Interviewer: The target is a UPF0033 domain-containing protein from Gammaproteobacteria: MDDEMVETARVIDALGLVCPEPVMMLHAEIRKTPAGGLVRLLATDPSAQRDVASFCRFLNHELLETHEGDDRFEFVIRKAMA

The starting nanobody, numbered sequentially along its chain, is: QVQLQESGGGLVQAGGSLRLSCTASGRTSRLILMGWFRQAPGKEREFVATVVVMDGITDYADSVKGRFTISRDNAKNTVYLQMNSLKPEDTAVYYCAASMGFEPYYVESYDYWGQGTQVTVSS

Co-folded model of the target and the binder:
Amino acid sequence: MDDEMVETARVIDALGLVCPEPVMMLHAEIRKTPAGGLVRLLATDPSAQRDVASFCRFLNHELLETHEGDDRFEFVIRKAMA
Amino acid sequence: QVQLQESGGGLVQAGGSLRLSCTASGRTSRLILMGWFRQAPGKEREFVATVVVMDGITDYADSVKGRFTISRDNAKNTVYLQMNSLKPEDTAVYYCAASMGFEPYYVESYDYWGQGTQVTVSS
Repeated sequence: MDDEMVETARVIDALGLVCPEPVMMLHAEIRKTPAGGLVRLLATDPSAQRDVASFCRFLNHELLETHEGDDRFEFVIRKAMA
Repeated sequence: QVQLQESGGGLVQAGGSLRLSCTASGRTSRLILMGWFRQAPGKEREFVATVVVMDGITDYADSVKGRFTISRDNAKNTVYLQMNSLKPEDTAVYYCAASMGFEPYYVESYDYWGQGTQVTVSS
């Protein structure tokens, strides 16, 4: 993963929010994102891991990274190419 | 809570068409998916069709693809299942379902269910 591309990706702050809100925010932001573009999602709800994985599988977006930190989850998603 | 109410079931001859409706009421703003499942006597409830509430993207079971169309009227919180070229094998109770998650194919992933509407296709 190009670290500069990840650093400049749009970040979605869903900390403290619960299912289904983190994935709803991700979906809304992905619709605004150009094909191949990156989005980062920050979440604390453990359900986000399952929801994000399912979102990417269903809509054919690429889940590039999943990071479980001390107090949060971080996801990097690439929007499907057209 | 969310309540789902189906309508439009009935008896139809093979080759015919029916249109099912399902209206959602209550706290519907958190719904991710709405869809249809069906259950024939002695069988498990099976996936038929789903629509993503936010952007209208749909998917179908292979057995109905090309014959059934799911659609949604955002303003009315209503989904429709247009069933064309019906076969006796389509006979079942059809259930509307809604989910707050992105797992479209599994019964256990849907949080809300209607009471079902009977569709009977005679040969």

Where do they meet?

Designer: On a mostly helical target surface, including M24, H27, R31, F58 and L59, plus loop residues C19 and P20. All three nanobody CDRs take part. The structures and every effect on binding are computed rather than measured.

Interviewer: What does V52L do in CDR2?

Designer: Predicted affinity falls. Valine rests against target F58, whereas the leucine variant has no reliable pose. The extra length may crowd that spot.

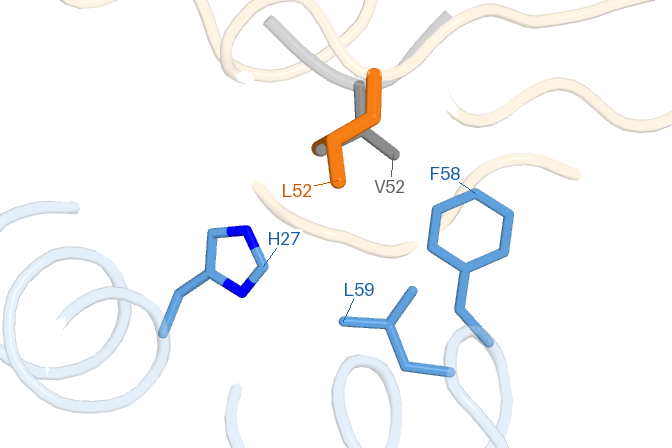
V52L, with the old side chain gray, the new one orange, and target H27, F58 and L59 blue. Only one of the repeated predictions is pictured each time, with dashes for its possible hydrogen bonds; the text counts only contacts that most of the models share.

Interviewer: And R30L+I57V+F102P?

Designer: Predicted affinity falls sharply, leaving the pose uncertain. The binder's F102, in CDR3, normally nestles among target V23, H27, S54, F55, F58 and L59. Proline probably cannot fill that space, though the substitutions aren't separated.

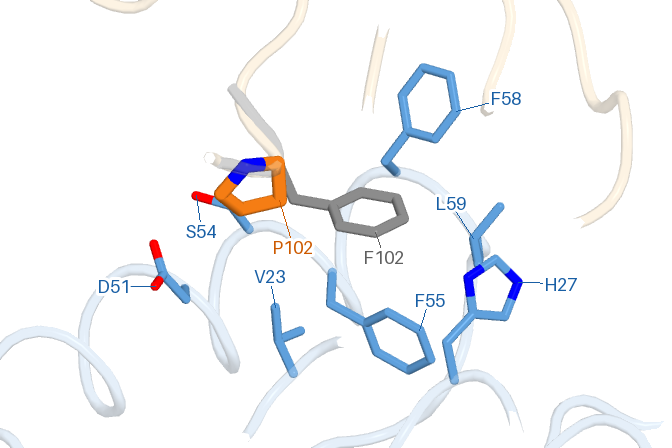
F102P, overlaid on the earlier pose, with target V23, H27, F55 and F58.

Interviewer: How about R30Y+F102P+Y105L?

Designer: Again predicted affinity drops steeply, with no trustworthy pose. The shared proline is a suspect, but this variant also replaces the binder's Y105, which leans on target F58.

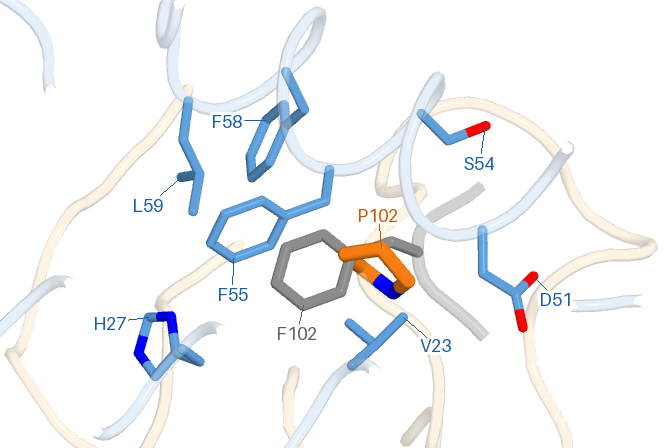
F102P with target V23, H27, F55 and F58.

Interviewer: What about E103T in CDR3?

Designer: It lowers predicted affinity. The glutamate hydrogen-bonds to target S54 and forms a salt bridge with target R57. Short, neutral threonine cannot make that bridge, a possible explanation, although its placement is unresolved.

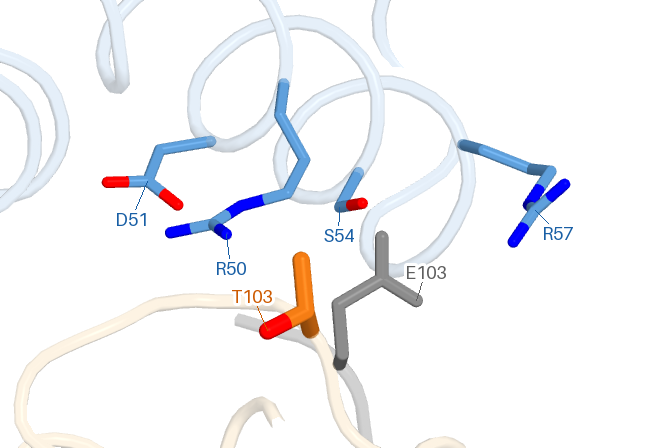
E103T with target S54 and R57.

Interviewer: And R30K+T50N+P104I?

Designer: There is a large fall in predicted affinity and no dependable pose. The binder's T50 and P104 both contact target F58, and proline may also brace CDR3. No single substitution can be blamed.

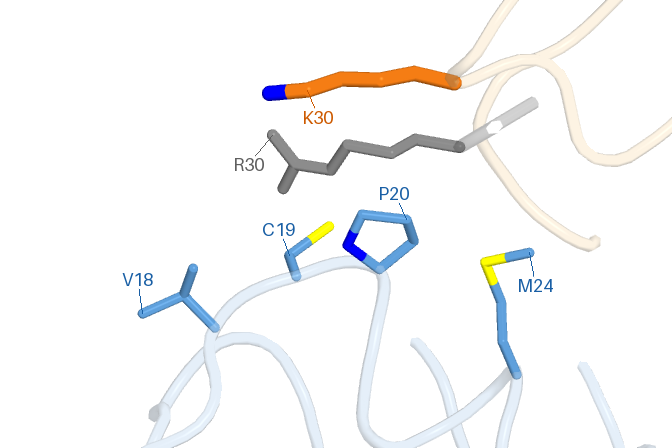
R30K with target C19, P20 and M24.

Interviewer: What does R30I do in CDR1?

Designer: Predicted affinity rises, making this the current lead. Arginine hydrogen-bonds to the backbone of target C19 and lies against P20. Isoleucine keeps only the P20 contact, suggesting that compact nonpolar packing against the proline ring outweighs that bond.

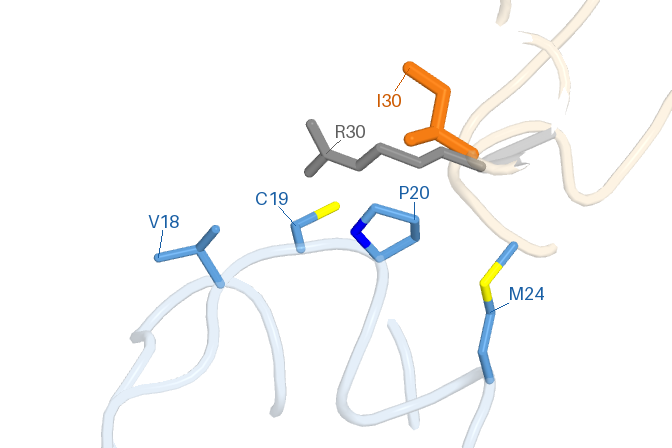
R30I with target C19, P20 and M24.

Interviewer: From there, I30P+I57S+E103F?

Designer: Predicted affinity falls a long way, and the pose is unclear. The binder gives up isoleucines touching target P20 and L59, along with the charge paired with target R57. Any of these could matter.

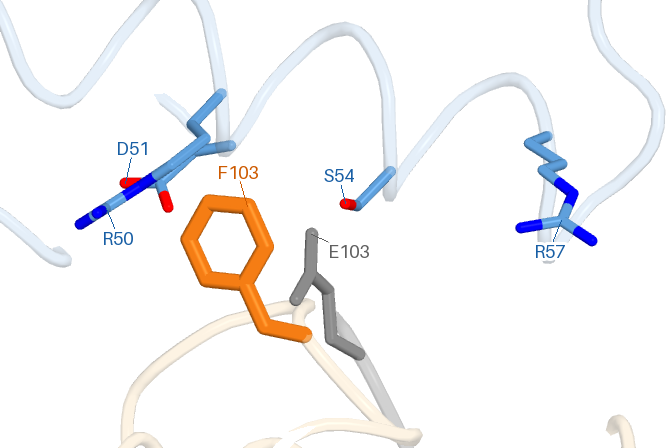
E103F with target S54 and R57.

Interviewer: And M34V+M100R+F102Y?

Designer: Predicted affinity rises sharply, and all three enter the current lead. The binder's Y102 keeps most of phenylalanine's contacts and adds a hydrogen bond to target H27, though both it and Y105 leave target F58. Its R100 touches target P20 as methionine does, while position 34 has no steady contact either way. The tyrosine hydroxyl is a plausible contributor, but it isn't isolated.

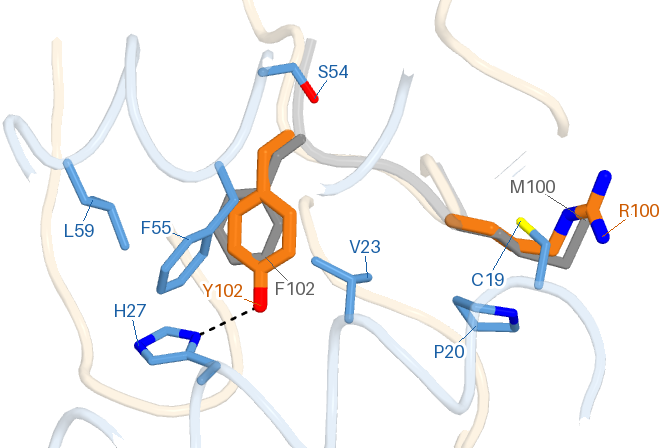
F102Y+M100R with target P20, V23, H27 and F55.

Interviewer: What happens with D55S+R100V+P104F?

Designer: Predicted affinity plunges, without a credible pose. In the current lead, binder D55 hydrogen-bonds to target H27 and lies against R31. Serine may serve poorly there, but the two CDR3 substitutions cloud the cause.

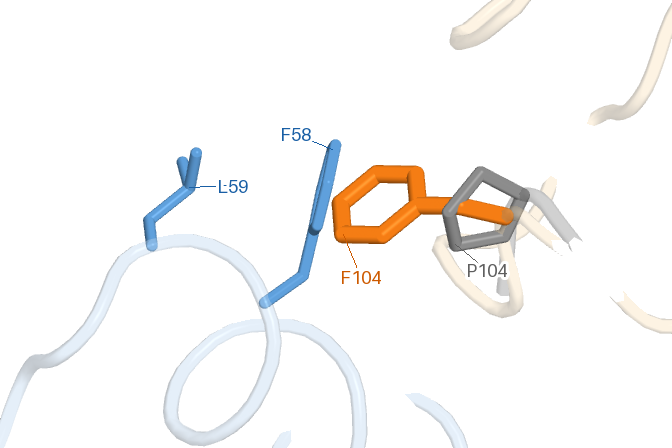
P104F, overlaid on the earlier pose, with target F58 and L59.

Interviewer: And L33S in CDR1?

Designer: The fall in predicted affinity is large. Leucine only grazes target F58, and serine makes no lasting contact. Elsewhere, binder I57 and Y105 gain contact with F58, but binder I32 loses target M24 and binder M54 loses target A28 and R31. I infer that leucine helps position the loops.

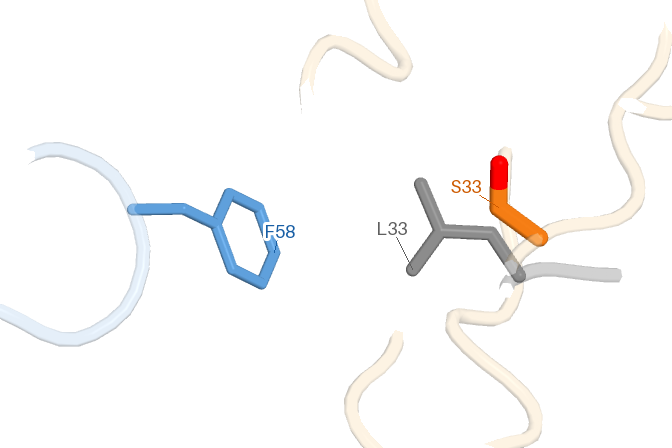
L33S with target F58.

Interviewer: How does L33F+D55K+P104R fare?

Designer: Predicted affinity falls heavily, and no pose is convincing. Lysine would put positive charge near target R31, which could repel it. The bulkier binder residue 33 and the missing proline are also candidates.

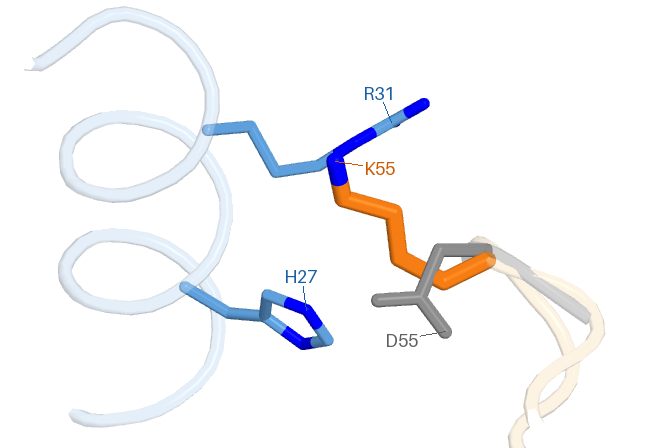
D55K, overlaid on the earlier pose, with target H27 and R31.

Interviewer: What about M54H in CDR2?

Designer: It brings a steep fall in predicted affinity. Methionine lies across target H27, A28 and R31, while histidine merely brushes M24 and R31. Binder E103 also stops packing against target S54. A flexible nonpolar chain seems to fit this helix better than a polar ring.

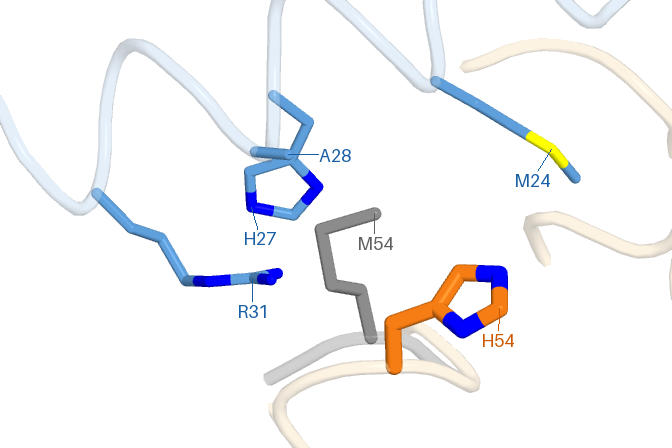
M54H with target M24, H27, A28 and R31.

Interviewer: And D55I?

Designer: Predicted affinity drops markedly, with the pose undetermined. Isoleucine can neither hydrogen-bond to target H27 nor complement the charge of R31, so this position probably needs aspartate's chemistry.

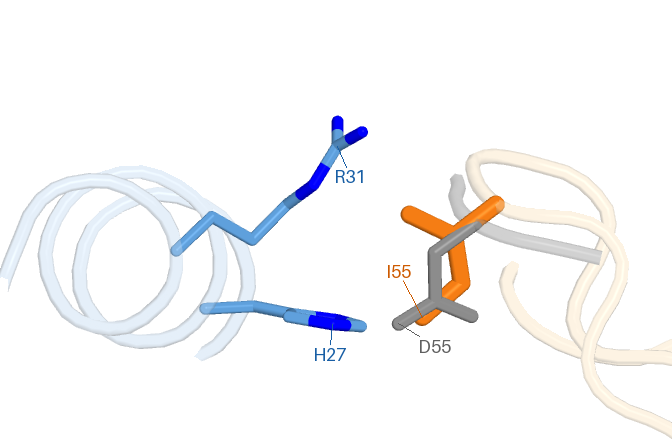
D55I with target H27 and R31.

Interviewer: What does R100Y do?

Designer: Predicted affinity falls. Tyrosine keeps arginine's contact with target P20 and adds C19, so the contacts don't explain the loss.

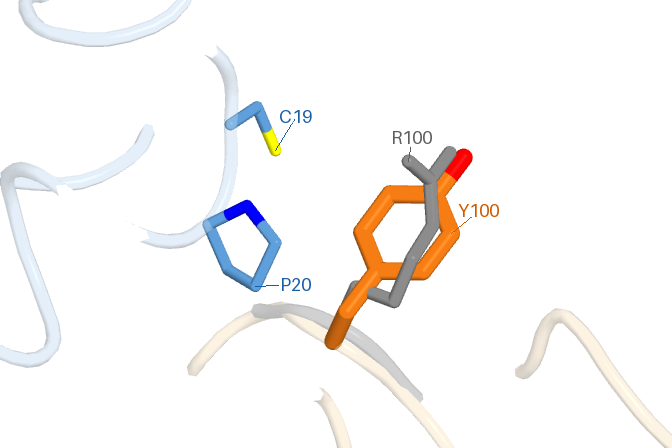
R100Y with target C19 and P20.

Interviewer: And D59F in CDR2?

Designer: Up goes predicted affinity, and this becomes the current lead. Aspartate scarcely reaches target F58, whereas phenylalanine packs against it, as binder E103 and Y105 now do. Binder V52 leaves F58, and E103 loses its packing with target S54 and its salt bridge to R57. Covering the exposed ring apparently outweighs those losses.

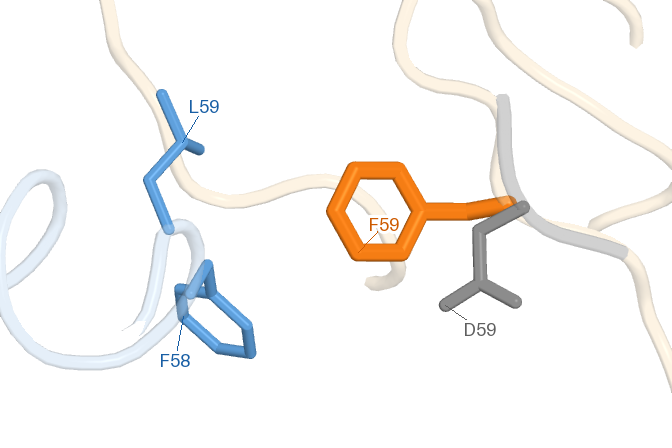
D59F with target F58 and L59.

Interviewer: How about M54Y?

Designer: Predicted affinity falls sharply, with no reliable pose. Besides its packing, the current lead's methionine has a backbone hydrogen bond with target R31. Like histidine, tyrosine may be too rigid to settle there.

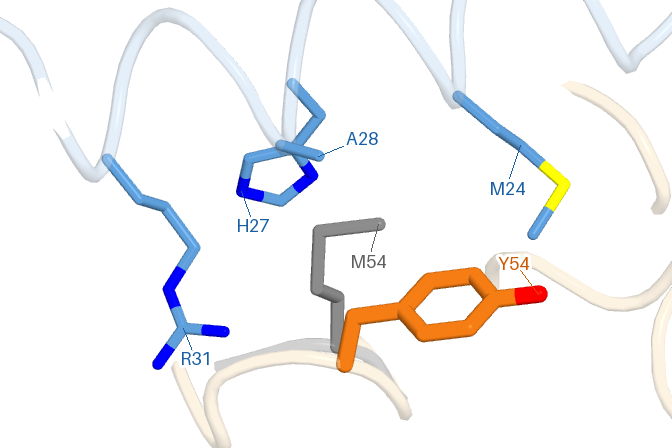
M54Y, overlaid on the earlier pose, with target H27, A28 and R31.

Interviewer: And M54N+I57F+F59M?

Designer: Predicted affinity is far lower and the pose doubtful. These CDR2 substitutions alter the side chains facing target H27, L59 and F58, respectively. Losing methionine 54 fits the earlier falls, but it may not be the only cause.

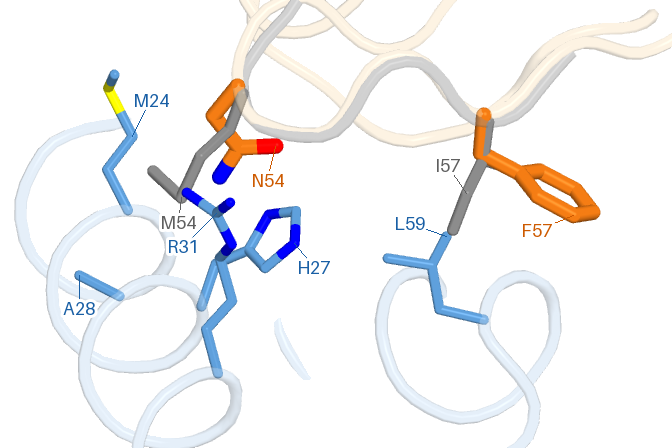
M54N+I57F, overlaid on the earlier pose, with target H27, R31 and L59.

Interviewer: What about F59L in the binder?

Designer: Predicted affinity falls. Leucine still touches target F58, binder V52 and Y102 regain that contact, and E103 hydrogen-bonds to target S54. However, binder I32 loses target P20, while binder I57 and Y102 lose target L59. The aromatic ring may seat the whole interface better.

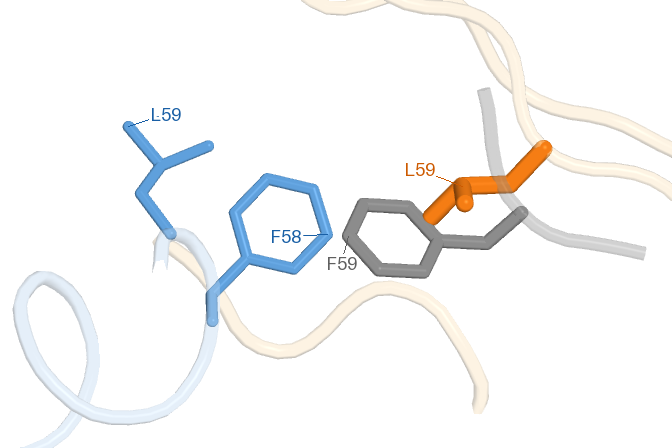
Binder F59L with target F58 and L59.

Interviewer: Which design is best overall?

Designer: The one carrying R30I+M34V+D59F+M100R+F102Y, with a confidently modelled interface and predicted affinity far above the start: QVQLQESGGGLVQAGGSLRLSCTASGRTSILILVGWFRQAPGKEREFVATVVVMDGITFYADSVKGRFTISRDNAKNTVYLQMNSLKPEDTAVYYCAASRGYEPYYVESYDYWGQGTQVTVSS

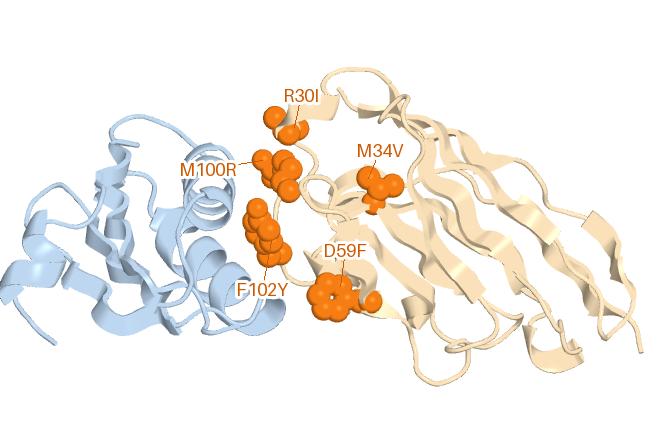
The final complex, target pale blue and binder pale orange, with side chains that differ from the start as orange spheres.

Interviewer: So what does this target want from a binder?

Designer: The predictions favor nonpolar packing with polar partners around target H27. In CDR1, that means isoleucine at 30 against target P20, and leucine at 33, apparently as support. In CDR2, they favor methionine at 54 along the target helix, aspartate at 55 beside target H27 and R31, and phenylalanine at 59 against target F58. In CDR3, arginine beats tyrosine at 100, and tyrosine at 102 both packs between the helices and bonds to target H27, though its benefit is seen only in combination.

They argue against rings at binder position 54, a nonpolar replacement at 55, serine at 33, leucine at 52 and threonine at 103. Placing proline at 102 or removing it from 104 also looks risky, although both appear only alongside other substitutions.